# A nanobody against a phage kinase

A glutamate on one of the target's helices is the landmark of this site: in the starting model, the nanobody makes hydrogen bonds to both its side chain and its backbone. The target is a kinase from an unclassified Caudoviricetes phage, possibly just one domain of it. All structures and binding effects described here are computed predictions, and none has been measured.

Target sequence: MNMFTTKDTTFAMMVGLPGSGKSTYAMAVLEQNPEMVYISTDALVQERADALGLTYDDVWPDYIAEATKLCNEAFAAARKAGAPILWDQTNLGVKKRRGLLSQVPKSYTTVALYFEVDEELRQQRIANRPGKTIPEHIDRSMVASYVRPSHEEGFDMLVDVVGVMNYLVPA

Starting nanobody (VHH, 116 residues): QVQLQESGGGLVQPGGSLRLSCAASGDPLSGWNTGWYRQSPGKQRELVATINSYGRINHVYSVKGRFTISRENAKNAWYLQMNSLKPEDTGVYYCHARRIVPPASWGQGTQVTVSS

Structure prediction before any mutation:
Amino acid sequence: MNMFTTKDTTFAMMVGLPGSGKSTYAMAVLEQNPEMVYISTDALVQERADALGLTYDDVWPDYIAEATKLCNEAFAAARKAGAPILWDQTNLGVKKRRGLLSQVPKSYTTVALYFEVDEELRQQRIANRPGKTIPEHIDRSMVASYVRPSHEEGFDMLVDVVGVMNYLVPA
Amino acid sequence: QVQLQESGGGLVQPGGSLRLSCAASGDPLSGWNTGWYRQSPGKQRELVATINSYGRINHVYSVKGRFTISRENAKNAWYLQMNSLKPEDTGVYYCHARRIVPPASWGQGTQVTVSS
Repeated sequence: MNMFTTKDTTFAMMVGLPGSGKSTYAMAVLEQNPEMVYISTDALVQERADALGLTYDDVWPDYIAEATKLCNEAFAAARKAGAPILWDQTNLGVKKRRGLLSQVPKSYTTVALYFEVDEELRQQRIANRPGKTIPEHIDRSMVASYVRPSHEEGFDMLVDVVGVMNYLVPA
Repeated sequence: QVQLQESGGGLVQPGGSLRLSCAASGDPLSGWNTGWYRQSPGKQRELVATINSYGRINHVYSVKGRFTISRENAKNAWYLQMNSLKPEDTGVYYCHARRIVPPASWGQGTQVTVSS
């Protein structure tokens, strides 16, 4: 059974540091849930970079404002239509996540999908991303800002994505 | 907007083969993620196979080894070769195409019936 095929409309917020496996998981979710609206500025920047034969870093400075506008418009349209939503942004702290949840209609079931991986593996994945760099001080700030999601923030469900996948697929 | 039209469905005996085609009109397929889904009466639509904009292929376990998805960007089309068909494969087959943010599109569906 697909965990995102519910009788109620789902809002799923992905929470994880760069290199934690969010993008790979998002692709699998979208394949199983083709009606789900995917909201990701990173994905839009990468899509434009691919279309132009450029890198993420080449495109980001000039396109990030437009990508953000498109994501805001998609979020508004999805809420109006009652469409299921996969939110793939970098909301690492509680304050920003609470702000986002306040914009989600009460008819949605809210799910936090959090990704916690070994730091050495995460750094290896970041190093293997040509054309998409993260300055060391920015990554340290993100690490320091990360707070595991909790029910006290207002989520209906919390999912330890890495933990669940390790349980379901033996090492 | 992108409009999708399936073709190639029909009635076939168990063990037989069919080849489904999806023709897209409008935008070129480069940059689109494409796939096939199916729905049996009274059941939810389910994934059959996908081929994304980079050429990565995924098949649901029940069809792996029997079905092959392929894609021709120059013809704005993708295909599902279905071999060793079983009665359980009976259903309406839909093609689907999406980008990162709207629009996404479904075809109207083509019937596949596997019956002796």

Numbering runs sequentially along each chain and follows no antibody scheme. The glutamate is the target's E31. The nanobody's T50 and N58, in CDR2, hydrogen-bond to it, while framework Y37 bonds to its backbone. Nearby, the nanobody's Y37, H96 and W106 rest on the target's P34. CDR3 continues toward the target's Y38, A43, L44 and E47.

Each round makes one mutation in the incumbent, the best design so far, and is judged against it. A mutation is carried forward only if it improves the prediction.

## The CDR3 tip and CDR1

Round 1 makes P102E in CDR3, where the proline has no stable contact with the target. The predicted binding outlook for P102E is positive, and the variant becomes the incumbent.

The glutamate only grazes the target's V37, so the larger changes lie with its neighbors. The nanobody's V101 gains a backbone-to-backbone hydrogen bond with the target's Y38 and packs against C71. The nanobody's R98 trades its bonds to the target's P34 and M36 backbone for packing on L30, and its T50 stops packing on the target's E31. Removing proline's ring probably lets the loop settle against the strand that carries Y38, which may matter more than the new charge.

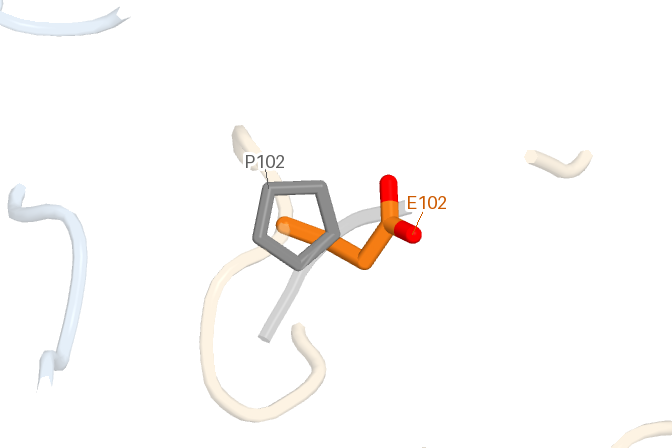
P102E is shown with the old side chain in gray and the new one in orange; target residues are blue in these close-ups, but none is near enough to appear here. These views use one predicted model apiece and draw its polar contacts as dashes; the description keeps to bonds found in a majority of the models.

Round 2 makes W32M in CDR1, replacing a tryptophan that has no consistent target contact. With W32M installed, the nanobody is predicted to be a far inferior binder.

The methionine just brushes the target's E47. In CDR3, R99 loses its salt bridge to that residue and H96 loses a hydrogen bond to the target's P34 backbone, while R98 leaves the target's L30 for the M36 backbone. The large indole may help support CDR3, which would explain why a residue with no direct hold on the target matters so much.

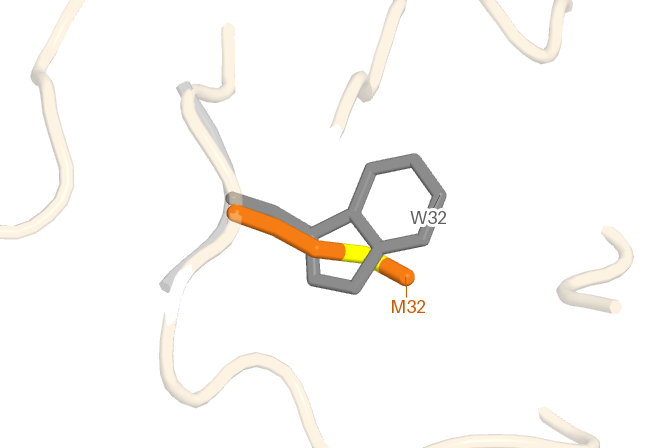
W32M is shown with no target residue close enough to draw.

Round 3 makes G31P, also in CDR1, where the glycine lightly touches the target's E47. The G31P variant shows essentially unchanged predicted binding and is not kept.

The proline makes no lasting contact, but the adjacent W32 now packs against the target's M27, L30 and Y38. Framework W106 stops packing on the target's E35. A stiffer CDR1 seems to rearrange contacts without a net gain.

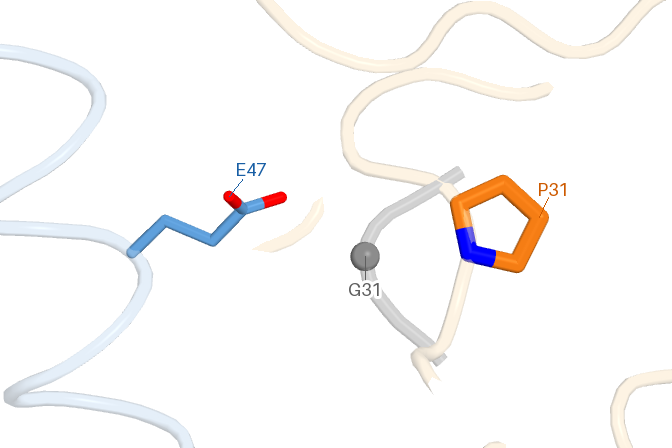
G31P is shown beside the target's E47.

## Around the target's E31 and P34

Round 4 makes T50E in CDR2, where the threonine hydrogen-bonds to the target's E31. Engineered into the incumbent, T50E greatly loosens predicted binding.

The new carboxylate sits close to that of E31. A small, neutral hydrogen-bond donor gives way to a longer side chain with the same charge as its partner, so repulsion on top of the lost bond is the likely cause.

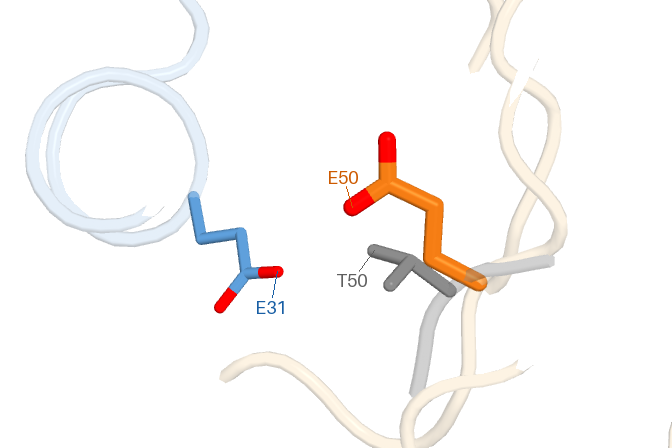
T50E is shown with the target's E31.

Round 5 makes H96Y in CDR3. The histidine packs against the target's P34 and hydrogen-bonds to its backbone. With H96Y, predicted binding comes out much weaker than for the incumbent.

The tyrosine holds no steady contact. The nanobody's R98 picks up bonds to the target's P34 and M36 backbone, and its P103 packs on the target's V37, but these do not compensate. Tyrosine's donor group lies farther out than histidine's, probably too far to make the same bond from this position.

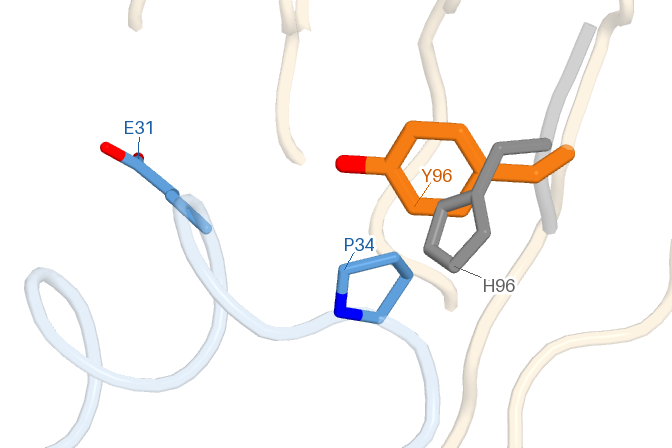
H96Y is shown with the target's E31 and P34.

## Along CDR3

Round 6 makes I100L. The isoleucine packs against the target's Y38, A43, L44 and E47. When I100L is introduced into the incumbent, predicted binding declines sharply.

The model cannot place this variant with confidence, so there are no reliable new contacts to read. Leucine has the same size and hydrophobicity as isoleucine but branches farther from the backbone. Shape may therefore matter here, though that remains a guess.

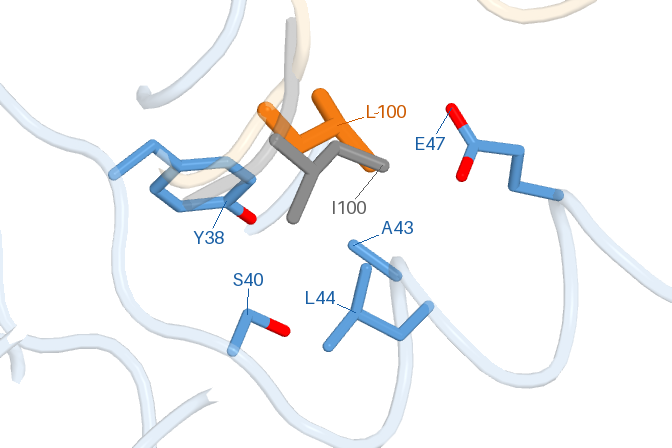
I100L is shown with the target's Y38, S40, A43, L44 and E47.

Round 7 makes H96I, again replacing the histidine that packs on the target's P34 and bonds to its backbone. The predicted binding outlook for H96I is negative, though less severely than for H96Y.

Isoleucine makes only glancing contact with P34 and has no side-chain donor. The nanobody's T50 also loses its bond to the target's E31. Both replacements give up the bond to P34 and the close packing, which suggests that histidine suits this spot by supplying them together.

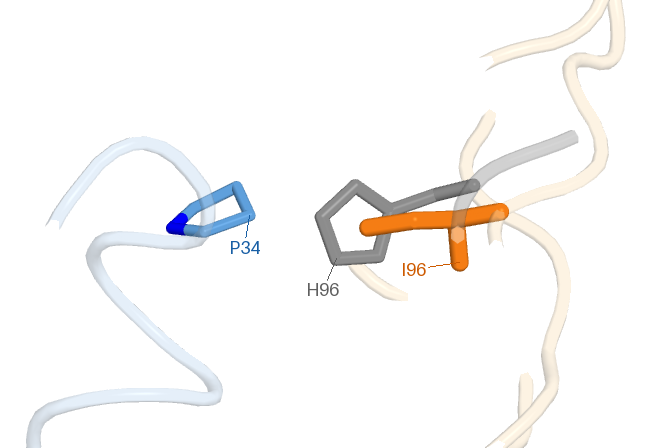
H96I is shown with the target's P34.

Round 8 makes A104S, where the alanine skims the target's P34 and E35. With A104S installed, the nanobody is predicted to be a roughly equivalent binder, so alanine stays.

The serine adds a hydrogen bond to the P34 backbone. Such a bond may do little more than replace one to water, which would account for the lack of a gain.

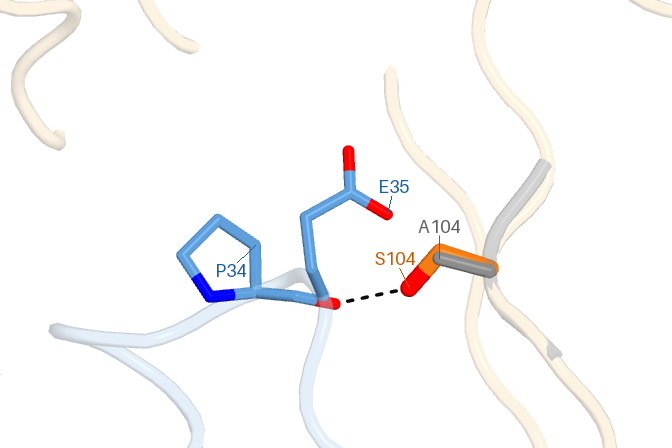
A104S is shown with the target's P34 and E35.

Round 9 makes V101F. The valine packs against the target's L44, C71 and A74, and its backbone pairs with that of the target's Y38. The V101F variant shows greatly reduced predicted binding.

The ring keeps the hydrophobic partners and also reaches the target's I39 and L70, but the backbone bond to Y38 disappears. Farther away, the nanobody's Y37 and T50 lose their hydrogen bonds to the target's E31, and Y37 slides off the target's P34 to pack on E31. CDR2 gains contacts with the target's D50 and A51. Phenylalanine appears too bulky for the space, shifting the nanobody at the cost of its polar anchors.

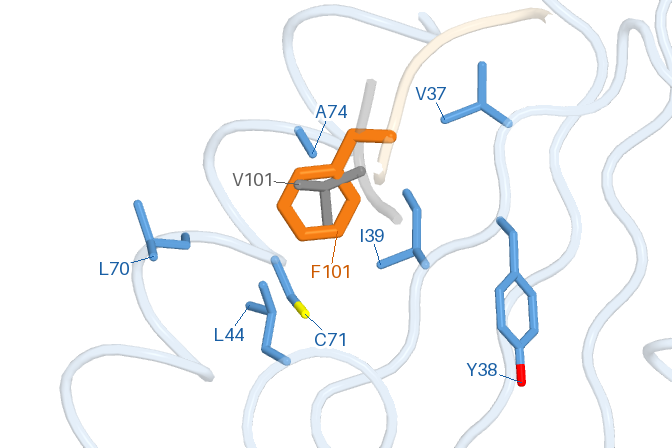
V101F is shown with the target's V37, Y38, I39, L44, L70, C71 and A74.

Round 10 makes R98K, where the arginine lies against the target's L30. Engineered into the incumbent, R98K loosens predicted binding.

The lysine bonds to the backbone of the target's P34 and M36 and no longer packs on L30. Since the charge is the same, arginine's greater reach and flat guanidinium group probably make the difference.

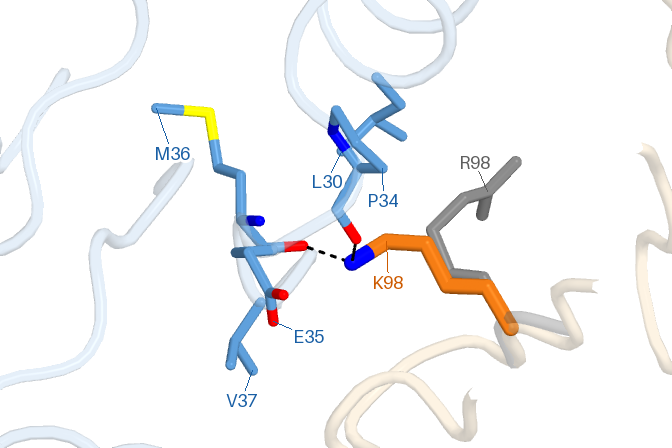
R98K is shown with the target's L30, P34, E35, M36 and V37.

Round 11 makes I100W, returning to the isoleucine seated against the target's Y38, A43, L44 and E47. With I100W, predicted binding comes out far weaker than for the incumbent.

The tryptophan reaches the target's M27 but lets go of L44. The nanobody's T50, H96 and R99 lose their polar links to the target's E31, P34 and E47, respectively, while R98 and P103 gain the same contacts as in H96Y. The large ring probably pushes the interface out of register. Together with I100L, this points to a site that needs a particular shape as well as a hydrophobic side chain.

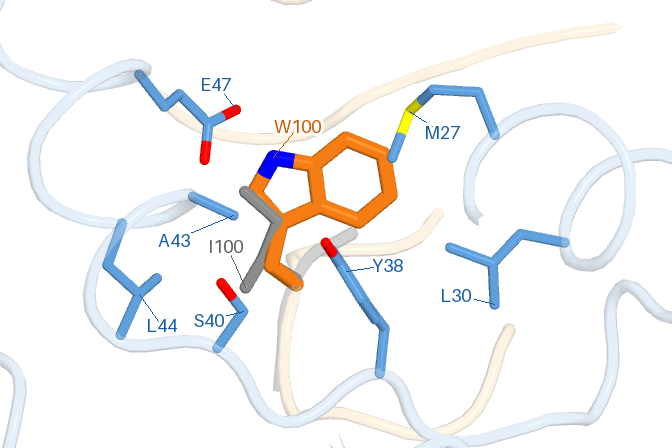
I100W is shown with the target's M27, L30, Y38, S40, A43, L44 and E47.

Round 12 makes P103F, where the proline makes only slight contact with the target's V37. When P103F is introduced into the incumbent, predicted binding improves, and the new incumbent carries both P102E and P103F.

The phenylalanine packs against the target's V37, A77, A78, A81 and A83, with no contacts lost elsewhere. Alanines have such short side chains that a cluster of them can offer a shallow nonpolar bed for a flat ring. Covering this surface, which proline leaves largely unused, is the likely source of the gain.

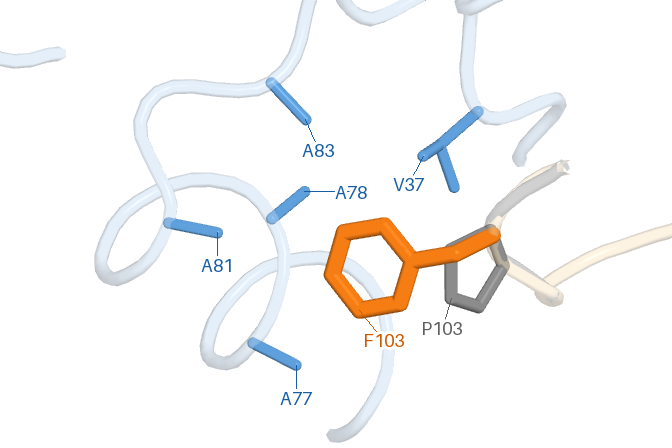
P103F is shown with the target's V37, A77, A78, A81 and A83.

Round 13 makes V101A, replacing the valine that packs on the target's L44, C71 and A74 and pairs with Y38 through its backbone. The predicted binding outlook for V101A is neutral, and valine is retained.

Alanine gives up the packing but keeps the backbone bond. The nanobody's R98 gains contacts with the target's N33, P34 and M36, which may offset some of the loss. Read alongside V101F, this suggests that leaving room for the backbone pairing matters more than side-chain contact at this position.

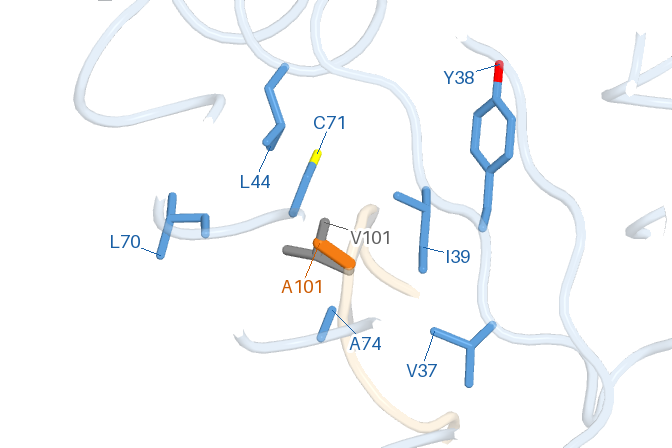
V101A is shown with the target's V37, Y38, I39, L44, L70, C71 and A74.

## CDR2 and the CDR3 tip

Round 14 makes R56H in CDR2, where the arginine has no persistent contact with the target. With R56H installed, the nanobody is predicted to be about as good a binder as before, and the mutation is dropped.

Histidine finds no steady partner either. A shorter, mostly uncharged side chain seems to cost little here.

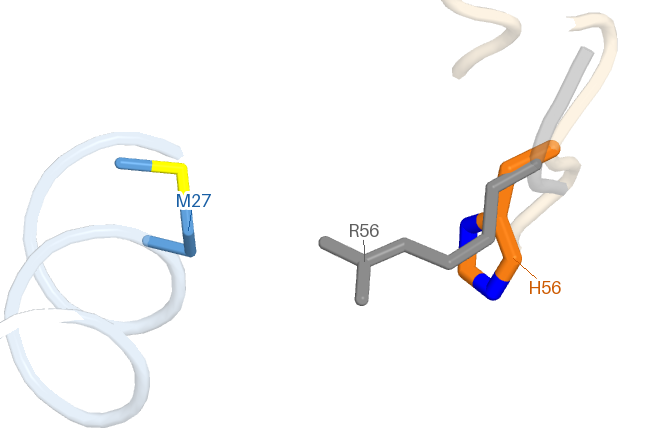
R56H is shown near the target's M27.

Round 15 makes R56K at the same unengaged arginine. The R56K variant shows much the same predicted binding as the incumbent, so arginine remains.

Lysine also stays clear of stable contact. With similar results whether the full charge is kept or not, the position appears tolerant.

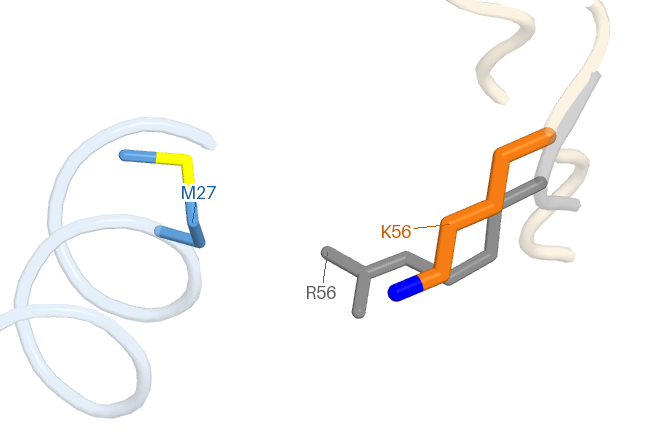
R56K is shown near the target's M27.

Round 16 makes F103W in CDR3, where the phenylalanine covers the target's V37, A77, A78, A81 and A83. Engineered into the incumbent, F103W markedly loosens predicted binding.

The tryptophan keeps V37, A81 and A83 but loses A77 and A78. The nanobody's R98 gains contacts with the target's N33, P34 and M36 without making up for it. Proline seems too small for this patch and tryptophan too wide to sit in it fully, with phenylalanine fitting between them.

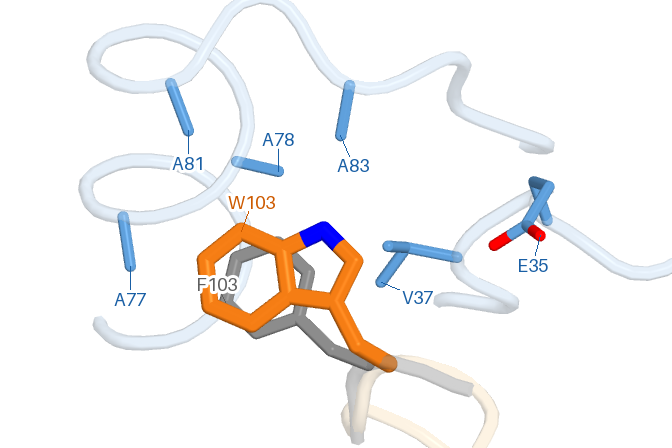
F103W is shown with the target's E35, V37, A77, A78, A81 and A83.

Round 17 makes N52T in CDR2, where the asparagine has no stable target contact. With N52T, predicted binding comes out stronger than for the incumbent, and the mutation is kept.

The threonine makes no steady contact either, and the nanobody's Y54 loses its hydrogen bond to the target's D50. The contacts do not explain this gain, although an effect on the shape of CDR2 is possible.

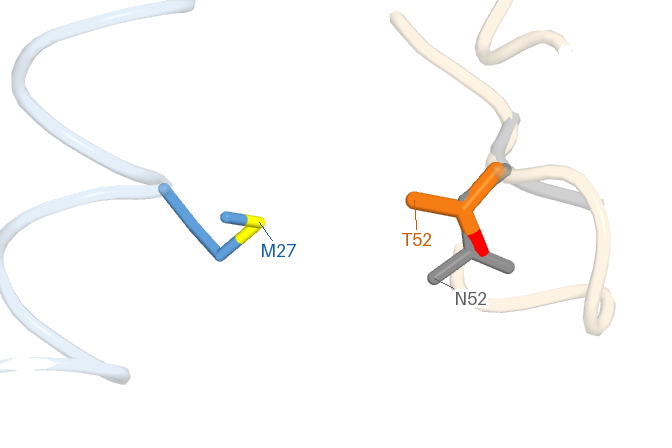
N52T is shown near the target's M27.

## The assembled interface

The best design carries N52T, P102E and P103F. It is predicted to bind far better than the starting nanobody, and its interface is modelled with confidence.

Final nanobody: QVQLQESGGGLVQPGGSLRLSCAASGDPLSGWNTGWYRQSPGKQRELVATITSYGRINHVYSVKGRFTISRENAKNAWYLQMNSLKPEDTGVYYCHARRIVEFASWGQGTQVTVSS

In this model, framework Q44 contacts the target's K7. R56 also forms a salt bridge with the target's E31, although rounds 14 and 15 give no sign that predicted binding depends on that arginine.

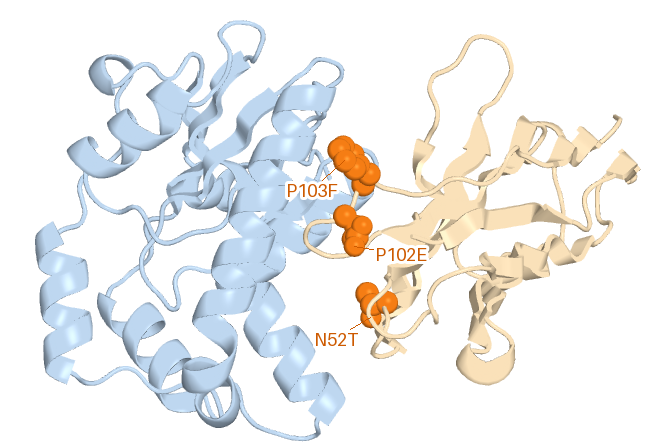
The final complex is shown with the target in pale blue, the nanobody in pale orange and the side chains that differ from the start as orange spheres.

## What the predictions favor

Around the target's E31, the predictions favor hydrogen-bond donors, supplied by the nanobody's Y37, T50 and N58, and strongly disfavor an acid at position 50. The target's P34 is best served by histidine at 96, with framework Y37 and W106 packing alongside. Arginine is preferred to lysine at 98, against the target's L30, and the nanobody's R99 supplies the positive partner for the target's E47.

The hydrophobic contacts call for closely matched shapes in CDR3. Position 100 favors isoleucine against the target's Y38, A43, L44 and E47. Position 101 favors a small residue, valine or alanine, that lets the backbone pair with the target's Y38, and that pairing appears once glutamate replaces proline at 102. Position 103 favors phenylalanine on the target's V37 and the neighboring alanines.

Among nanobody residues with little direct contact, the predictions favor keeping W32 and placing threonine at 52, while positions 31, 56 and 104 tolerate the changes tried. The main things to avoid are like charge beside the target's E31, leucine at 100, and oversized rings: tyrosine at 96, phenylalanine at 101, and tryptophan at 100 or 103.